# Designing a nanobody against a Flavobacteriaceae transposase

The target is a PD-(D/E)XK nuclease family transposase from Flavobacteriaceae.

Target sequence, possibly a single domain: MTYSMLEYSKMVLKKVSFDLKLFCKELEKAISRLMPEEIEELKDWLYQFITDKPELKQSLIYIKA

Starting nanobody, numbered sequentially along the chain: QVQLQESGGGLVQPGGSLTLSCAASGYGYKFLLMGWFRQAPGKENEGVAAILTLIGLPTYADSVKGRFTISRDNAKDTVYLRMNSLKPEDTAIYYCASIARNLRTGEVYTYWGQGTQVTVSS

The two are predicted to dock like this:
């Protein structure tokens, strides 16, 4: 099965969602390799993904020292 | 090397507004997430709002949703927290924080500012 770069990026972000630093690092990589239209789709997907995962939402607003 | 400088705090009456700013600087760093925390006397740190800087996606604590807005200046590594309808419960020291990547090493770290006081009182 062949994945688009966008679908691959979603898969990676799901897998690293447990670690905020790694999540941010992988998001940076995804943004660097996606077209503007794909980035807009990724933003919509991330909004929903974060909404469906309360633990990740909390991590985004409770950064540990 | 990385510095986060908060400004805009002060004394305001209930129902008032303030805008905080956080300017991030650091040669050779890319700021991936920027956000605001607050600590009230006798309480633990509470995350307030954060923005994923590359895509401009904000998140908010439930306690401030609808009252506070985080935004980012695209031209510089600066974020703002516009605080409306302020309540005494919002009284706290507000800290800026960031997750930043060192471009030379690829390492990612969390950095903190020194804080700015917001007091909401009659």
């Amino acid at each position: 099965m062949t994945y688009s770069m966008l679908e691959y990026s979603k898969m990676v972000l799901k897998k690293v969602s447990f670690d905020l630093k790694l999540f941010c690092k992988e998001l940076e990589k995804a943004i660097s390799r996606l077209m503007p239209e794909e980035i807009e789709e990724l933003k919509d997907w991330l909004y929903q993904f974060i909404t469906d995962k309360p633990e990740l939402k909390q991590s985004l607003i409770y950064i540990k020292a | 090397q990385v510095q986060l400088q908060e400004s805009g705090g002060g004394l305001v009456q209930p129902g008032g507004s303030l805008t905080l700013s956080c300017a991030a600087s650091g040669y050779g760093y890319k700021f991936l997430l920027m956000g605001w925390f607050r600590q009230a006397p006798g309480k633990e740190n509470e995350g307030v709002a954060a923005i994923l800087t590359l895509i401009g996606l904000p998140t908010y604590a439930d306690s401030v949703k609808g009252r506070f807005t985080i935004s980012r200046d695209n031209a510089k590594d600066t974020v703002y927290l516009r605080m409306n309808s302020l309540k005494p419960e919002d009284t706290a020291i507000y800290y800026c924080a960031s997750i930043a990547r060192n471009l030379r090493t690829g390492e990612v770290y969390t950095y903190w500012g020194q804080g700015t006081q917001v007091t909401v009182s009659s």

Structures and outcomes alike are computed rather than measured, so read every effect on binding as a prediction.

## Across the binding loops

Problem: After Ala50Trp in CDR2 and Val108Asp in CDR3, does the binder hold the target more or less avidly?

Solution: Far less avidly, the prediction says. Binder Ala50 grazes target Leu60 and Ile61, while Val108 rests on target Lys21 and Lys25. The variant has no reliable pose. Tryptophan may be too bulky here, but this step cannot separate the substitutions.

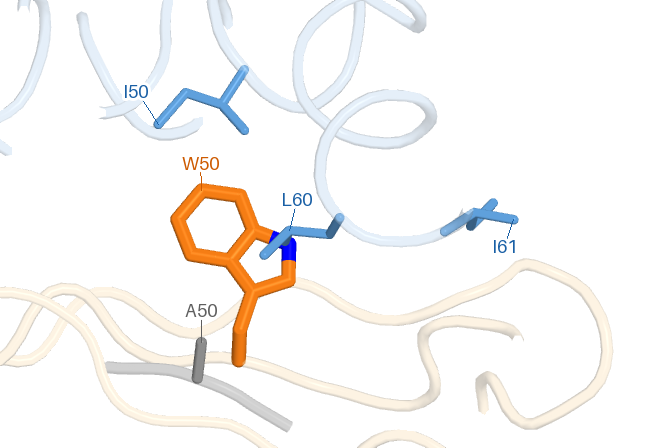
Ala50Trp near target Ile50, Leu60 and Ile61, with the old side chain gray, the new one orange and target residues blue. These views use one predicted model apiece and draw its polar contacts as dashes; the text goes by what most predictions agree on, which may be fewer bonds.

Problem: Before Leu52Asn goes on an order sheet, does it hurt binding?

Solution: Yes, predicted binding suffers. This CDR2 leucine packs against target Leu27 and Leu60, whereas asparagine only brushes Leu27. Binder Ile55 also loses its backbone hydrogen bond to target Lys43. A polar amide probably suits this greasy patch poorly.

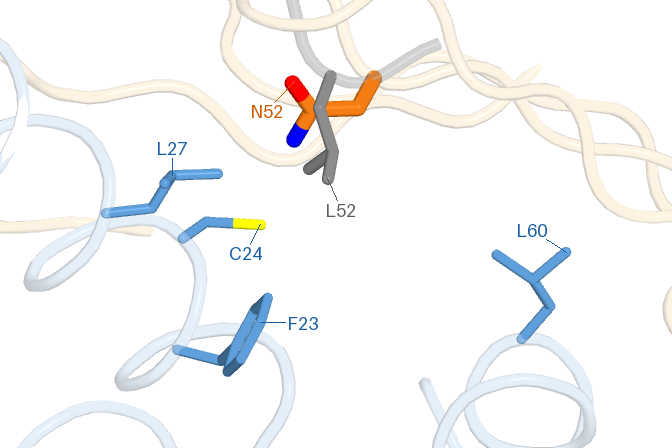
Leu52Asn with target Phe23, Cys24, Leu27 and Leu60.

Problem: How would Lys30His in CDR1, together with Val108Asp, change the interaction?

Solution: The pair is expected to weaken it. Binder position 30 trades a salt bridge with target Glu28 for a hydrogen bond. Asp108 gains a backbone hydrogen bond to target Lys21 but leaves Lys25, and the binder's framework Phe37 loses target Ile61, Tyr62 and Ile63. Either substitution could be responsible.

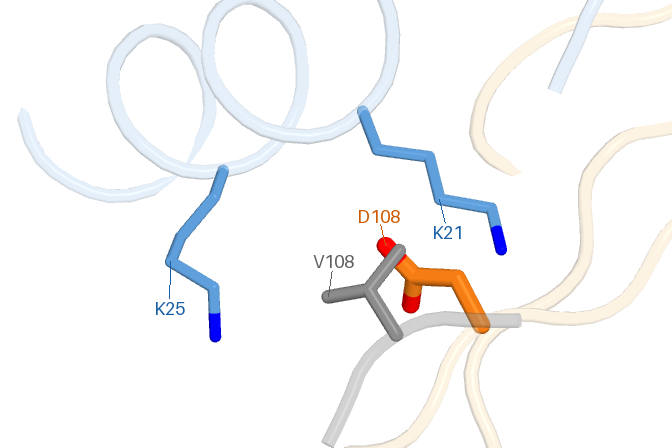
Val108Asp beside target Lys21 and Lys25.

## CDR3 and its base

Problem: With Ile99Ser and Arg101Lys, is binding more or less avid?

Solution: More avid, as modelled. Binder Ile99 lies against target Leu20, Lys21 and Cys24, and Arg101 forms a salt bridge with target Glu28. Ser99 has no lasting contact, and Lys101 hardly reaches Glu28. Those losses do not explain a gain, but the binder also shifts: its Tyr29 hydrogen-bonds to target Glu28 and its Leu32 meets target Leu27, although its Lys30 salt bridge breaks. Perhaps the new seating fits better. Both substitutions enter the parent, the best design so far, on which each step builds.

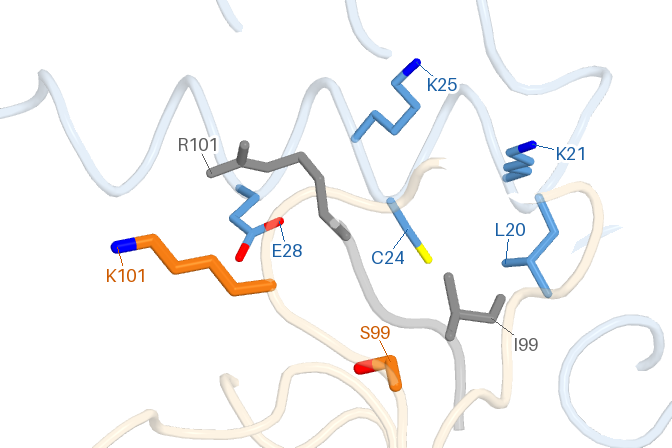
Ile99Ser and Arg101Lys with target Leu20, Lys21, Cys24, Lys25 and Glu28.

Problem: Does Ala97Tyr hurt binding?

Solution: No, it is predicted to help. Alanine makes no steady contact, while tyrosine hydrogen-bonds to the backbone of target Leu60 and leans on Ile61. The pose moves again, restoring the salt bridge from binder Lys30 to target Glu28 as the new Tyr29 and Leu32 contacts lapse. The longer side chain plausibly spans a gap. Tyr97 joins the parent.

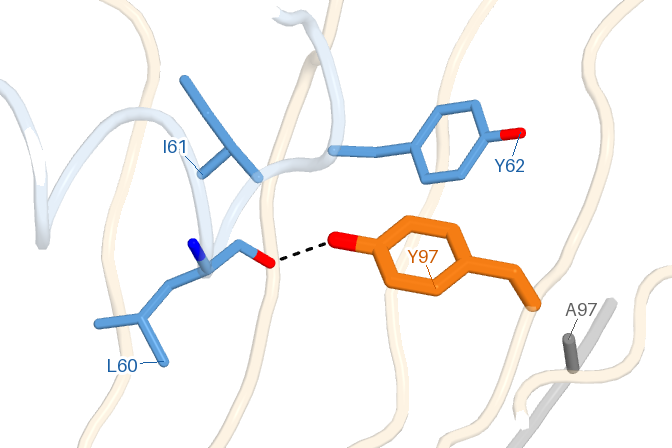
Ala97Tyr beside target Leu60, Ile61 and Tyr62.

## CDR1 and CDR2 against the target's helices

Problem: How would Ile55Gln change the interaction?

Solution: It would weaken it greatly, by prediction. This CDR2 isoleucine nestles among target Ile31, Ile39, Leu42 and Lys43. With glutamine no convincing pose emerges, probably because burying an amide among mostly hydrocarbon side chains is costly.

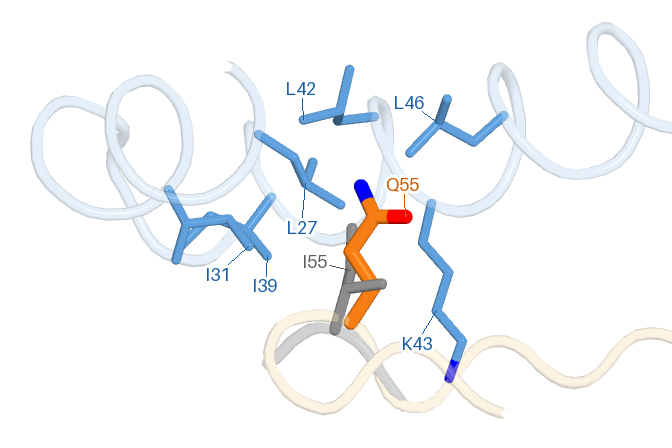
Ile55Gln laid onto the parent's pose, near target Ile31, Ile39, Leu42 and Lys43.

Problem: After Leu33Phe, does the nanobody bind more or less avidly?

Solution: Much less avidly, in the model. This CDR1 leucine touches both target Leu20 and Leu60. Phenylalanine is also hydrophobic, yet the variant cannot be placed with confidence, suggesting that shape matters here.

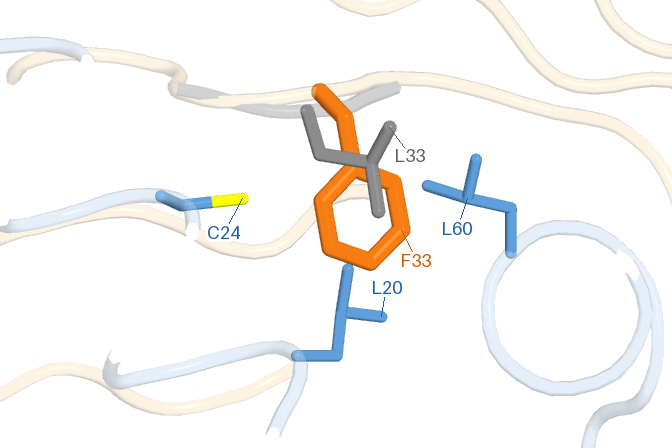
Leu33Phe with target Leu20, Cys24 and Leu60.

Problem: Before anyone orders Leu52Glu with Tyr97Phe, does the pair hurt binding?

Solution: Yes, predicted binding suffers badly, and no dependable pose remains. Glutamate puts a charge where the binder met target Leu27 and Leu60, and phenylalanine lacks a hydroxyl to offer the Leu60 backbone. Both could contribute.

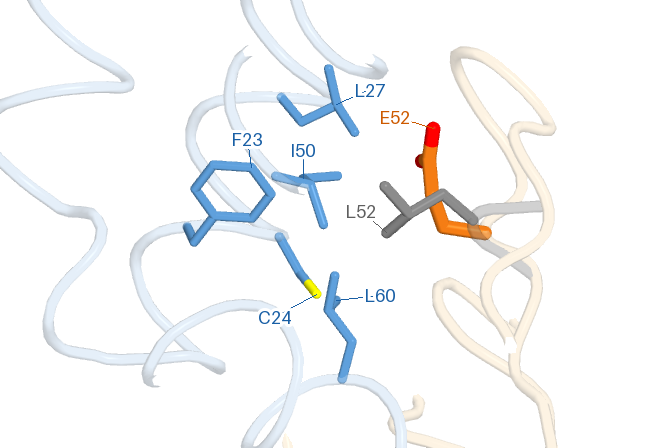
Leu52Glu laid onto the parent's pose, near target Phe23, Cys24, Leu27, Ile50 and Leu60.

Problem: What would Leu52Val do to the interaction?

Solution: It would sharply weaken the computed interaction. Leucine reaches target Leu27 and Leu60, but valine merely skims Leu27. Being hydrophobic is apparently not enough when the side chain is a carbon shorter.

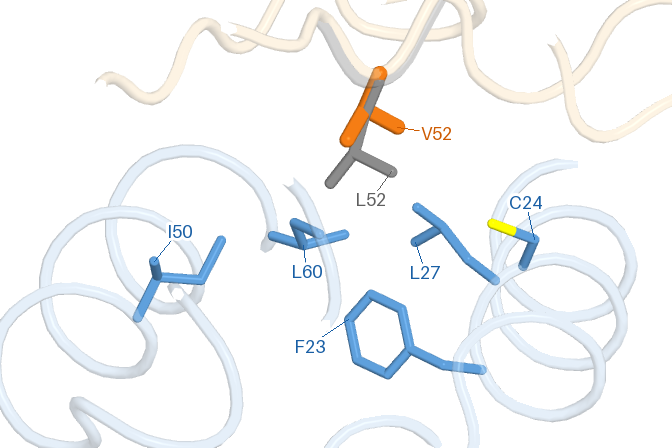
Leu52Val with target Phe23, Cys24, Leu27, Ile50 and Leu60.

Problem: Does Leu57Phe in CDR2 make binding more or less avid?

Solution: Far less avid, by prediction. Leucine lies along target Lys43, Leu46 and Tyr47. The ring keeps Leu46 and Tyr47 but exchanges Lys43 for target Ile50, and binder Lys101 stops packing against target Glu28. These modest changes do not readily explain so large a loss.

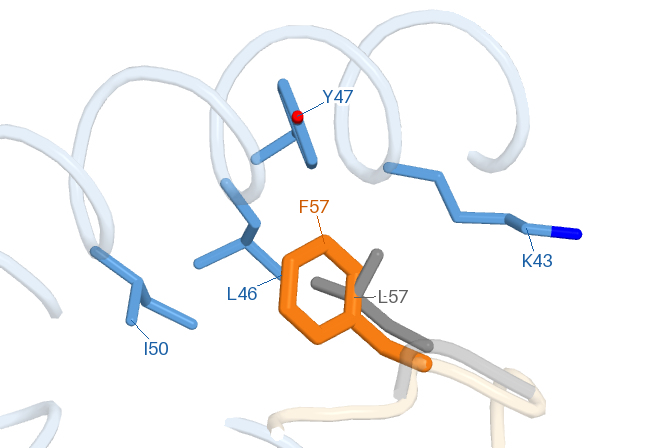
Leu57Phe with target Lys43, Leu46, Tyr47 and Ile50.

Problem: Is Leu33Pro harmful to binding?

Solution: Yes, modelled binding suffers severely. Leucine's packing against target Leu20 and Leu60 gives way to an uncertain pose. Proline has less reach and no backbone amide hydrogen, so it may both vacate the site and distort CDR1.

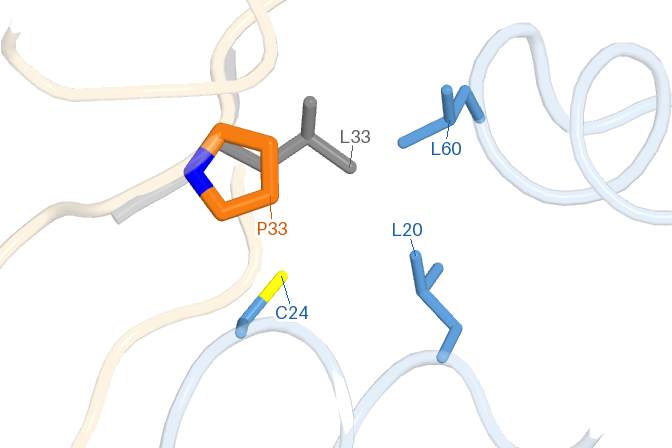
Leu33Pro laid onto the parent's pose, near target Leu20, Cys24 and Leu60.

Problem: How would Leu57Asp with Tyr97Val change the interaction?

Solution: They are predicted to weaken it greatly, leaving no trustworthy pose. Aspartate brings charge to where leucine covered target Leu46 and Tyr47, and valine cannot reproduce tyrosine's hydrogen bond to target Leu60. Their separate costs are unknown.

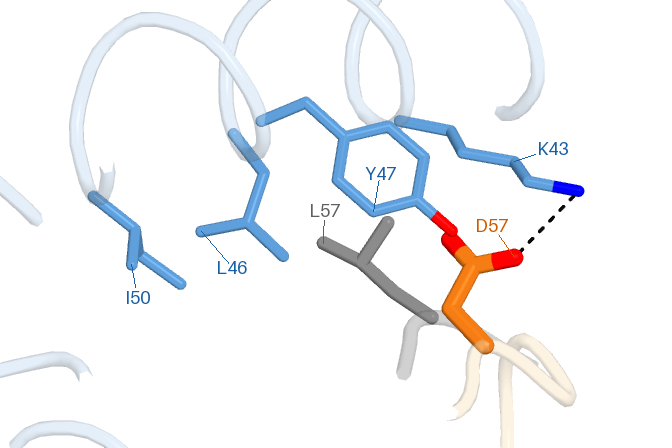
Leu57Asp with target Lys43, Leu46, Tyr47 and Ile50.

Problem: After Gly56Ala in CDR2, is the target held more or less avidly?

Solution: Apparently neither; predicted binding looks unchanged. Glycine makes a backbone hydrogen bond to target Lys43, which alanine only grazes. That bond seems dispensable, though the parent keeps glycine.

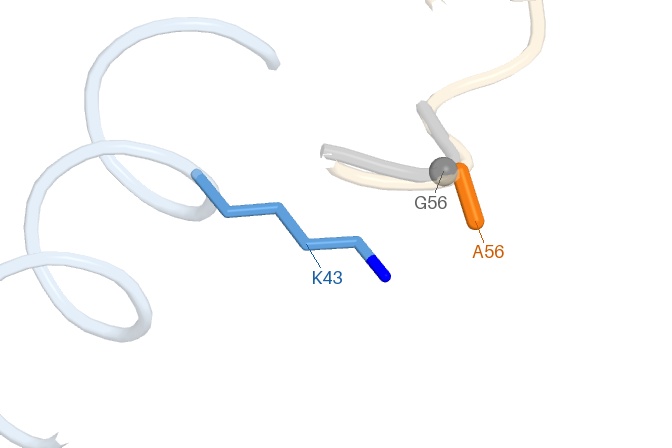
Gly56Ala beside target Lys43.

Problem: Before Leu54Phe is ordered, does it hurt binding?

Solution: Yes, computed binding falls steeply. This CDR2 leucine contacts target Glu28 and Ile31, while phenylalanine keeps only Glu28. Binder Ala50 also loses target Ile61, so the ring may disturb the fit beyond its own site.

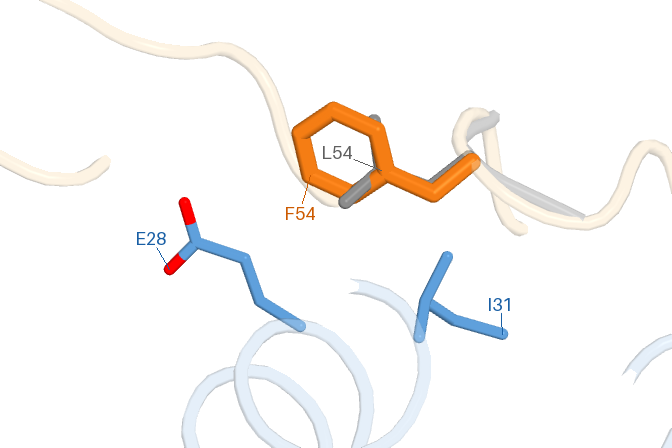
Leu54Phe beside target Glu28 and Ile31.

## The CDR3 edge and the central patch

Problem: How would Gly106Asp change the interaction?

Solution: It would strengthen it, according to the prediction. This CDR3 glycine already makes a backbone hydrogen bond to target Lys25. Aspartate keeps it and adds a salt bridge to the same lysine, the likely source of the gain. Binder Val108 also picks up a backbone hydrogen bond to target Lys21. Asp106 passes into the parent.

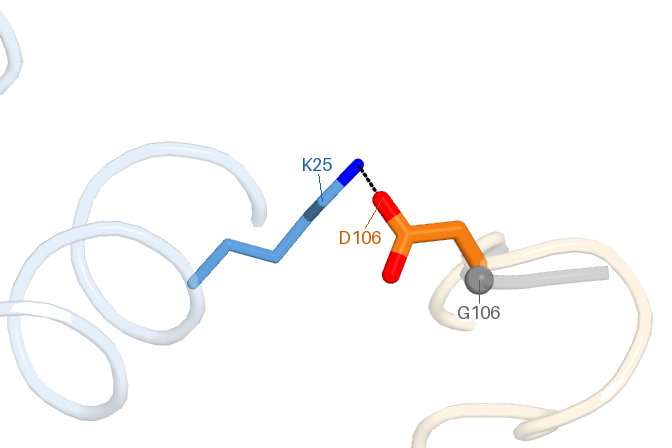
Gly106Asp beside target Lys25.

Problem: With Leu52Tyr, does the nanobody bind more or less avidly?

Solution: Far less avidly, as computed. Tyrosine keeps target Leu27, loses Leu60 and reaches Leu20, Phe23, Cys24 and Ile50. The binder shifts, parting its Leu33 from target Leu60 and its Ile55 from target Ile39. The ring seems to win its contacts at its neighbours' expense.

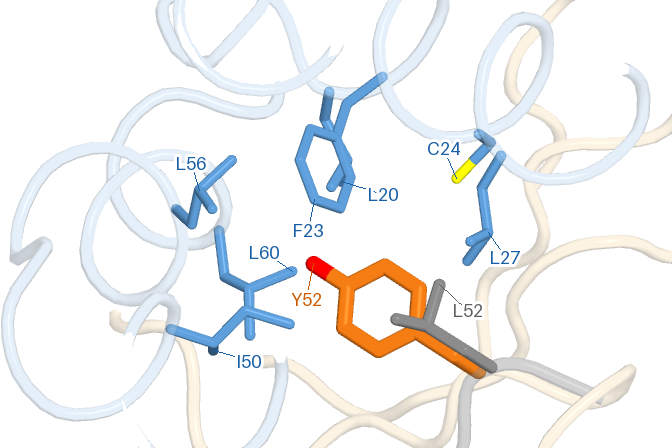
Leu52Tyr among target Leu20, Phe23, Cys24, Leu27, Ile50, Leu56 and Leu60.

Problem: Does Tyr109Met in CDR3 hurt binding?

Solution: No, it is essentially neutral in the model. Either side chain only brushes target Lys21, suggesting a peripheral position, although binder Val108 loses its backbone hydrogen bond to that lysine. The parent retains tyrosine.

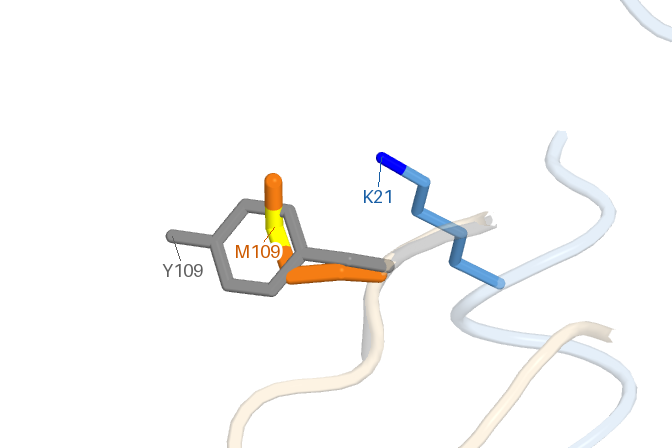
Tyr109Met beside target Lys21.

Problem: How would Leu33Ile alter the interaction?

Solution: It is expected to weaken it greatly. Isoleucine keeps target Leu20 but swaps Leu60 for Cys24, and binder Leu52 loses target Leu27. As these side chains are isomers, shape is again the likely issue.

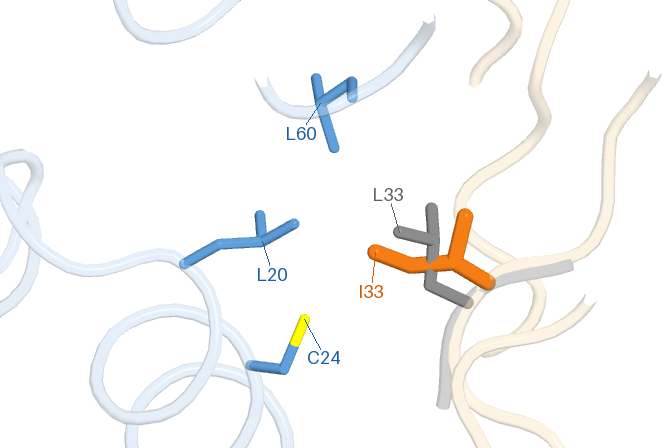
Leu33Ile with target Leu20, Cys24 and Leu60.

Problem: After Ala50Leu, is binding more or less avid?

Solution: Much less avid, the model indicates. The parent's alanine sits against target Ile61. Leucine presses on target Leu60 instead, and binder Leu33 and Leu52 both lose that residue. The larger side chain probably crowds them out.

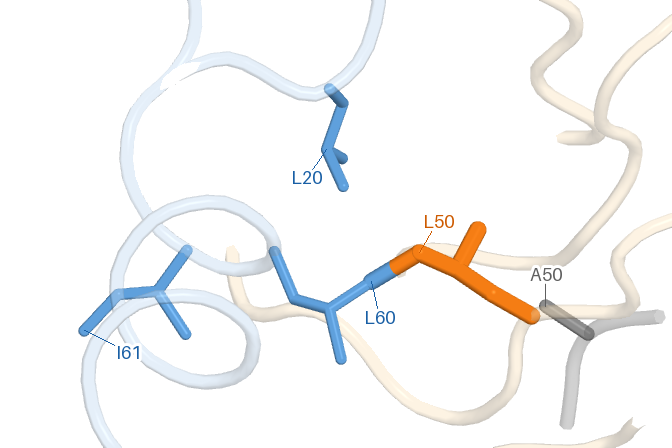
Ala50Leu with target Leu20, Leu60 and Ile61.

## The whole interface

The best design carries Ala97Tyr, Ile99Ser, Arg101Lys and Gly106Asp. It is predicted to bind far better than the starting nanobody, with a confidently modelled interface.

Final sequence: QVQLQESGGGLVQPGGSLTLSCAASGYGYKFLLMGWFRQAPGKENEGVAAILTLIGLPTYADSVKGRFTISRDNAKDTVYLRMNSLKPEDTAIYYCYSSAKNLRTDEVYTYWGQGTQVTVSS

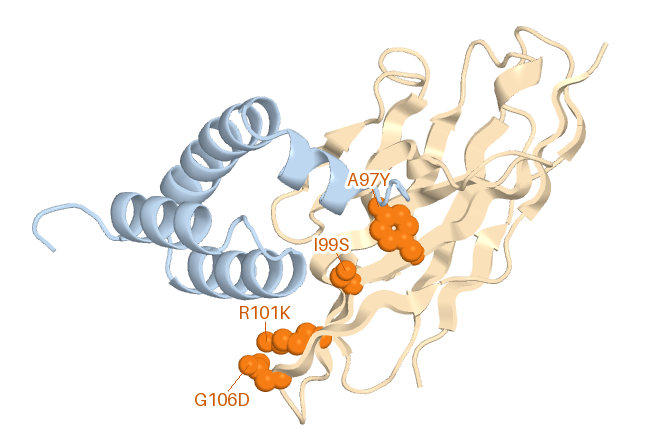
The final complex, with the target pale blue, the binder pale orange and side chains that differ from the start as orange spheres.

What does this target want from a binder? The predictions favor a closely fitted aliphatic core: binder Leu33 and Leu52 on the patch formed by target Leu20, Leu27 and Leu60, and binder Leu54, Ile55 and Leu57 on the helical surface spanning target Glu28, Ile31, Lys43 and Tyr47. Binder position 50 appears best kept small.

Around that core, they favor tyrosine at binder position 97, reaching the backbone of target Leu60, and aspartate at 106, pairing with target Lys25. Binder Lys30 and Lys101 supply positive charge opposite target Glu28, though the benefit of Ser99 and Lys101 is seen only as a pair. Binder positions 56 and 109 tolerate alanine and methionine, respectively.

The predictions argue against polar or charged residues in the core, and against aromatic rings in place of its leucines. Even valine at binder position 52 or isoleucine at 33 carries a large predicted cost, so preserve the core's shape and look for polar partners at its rim.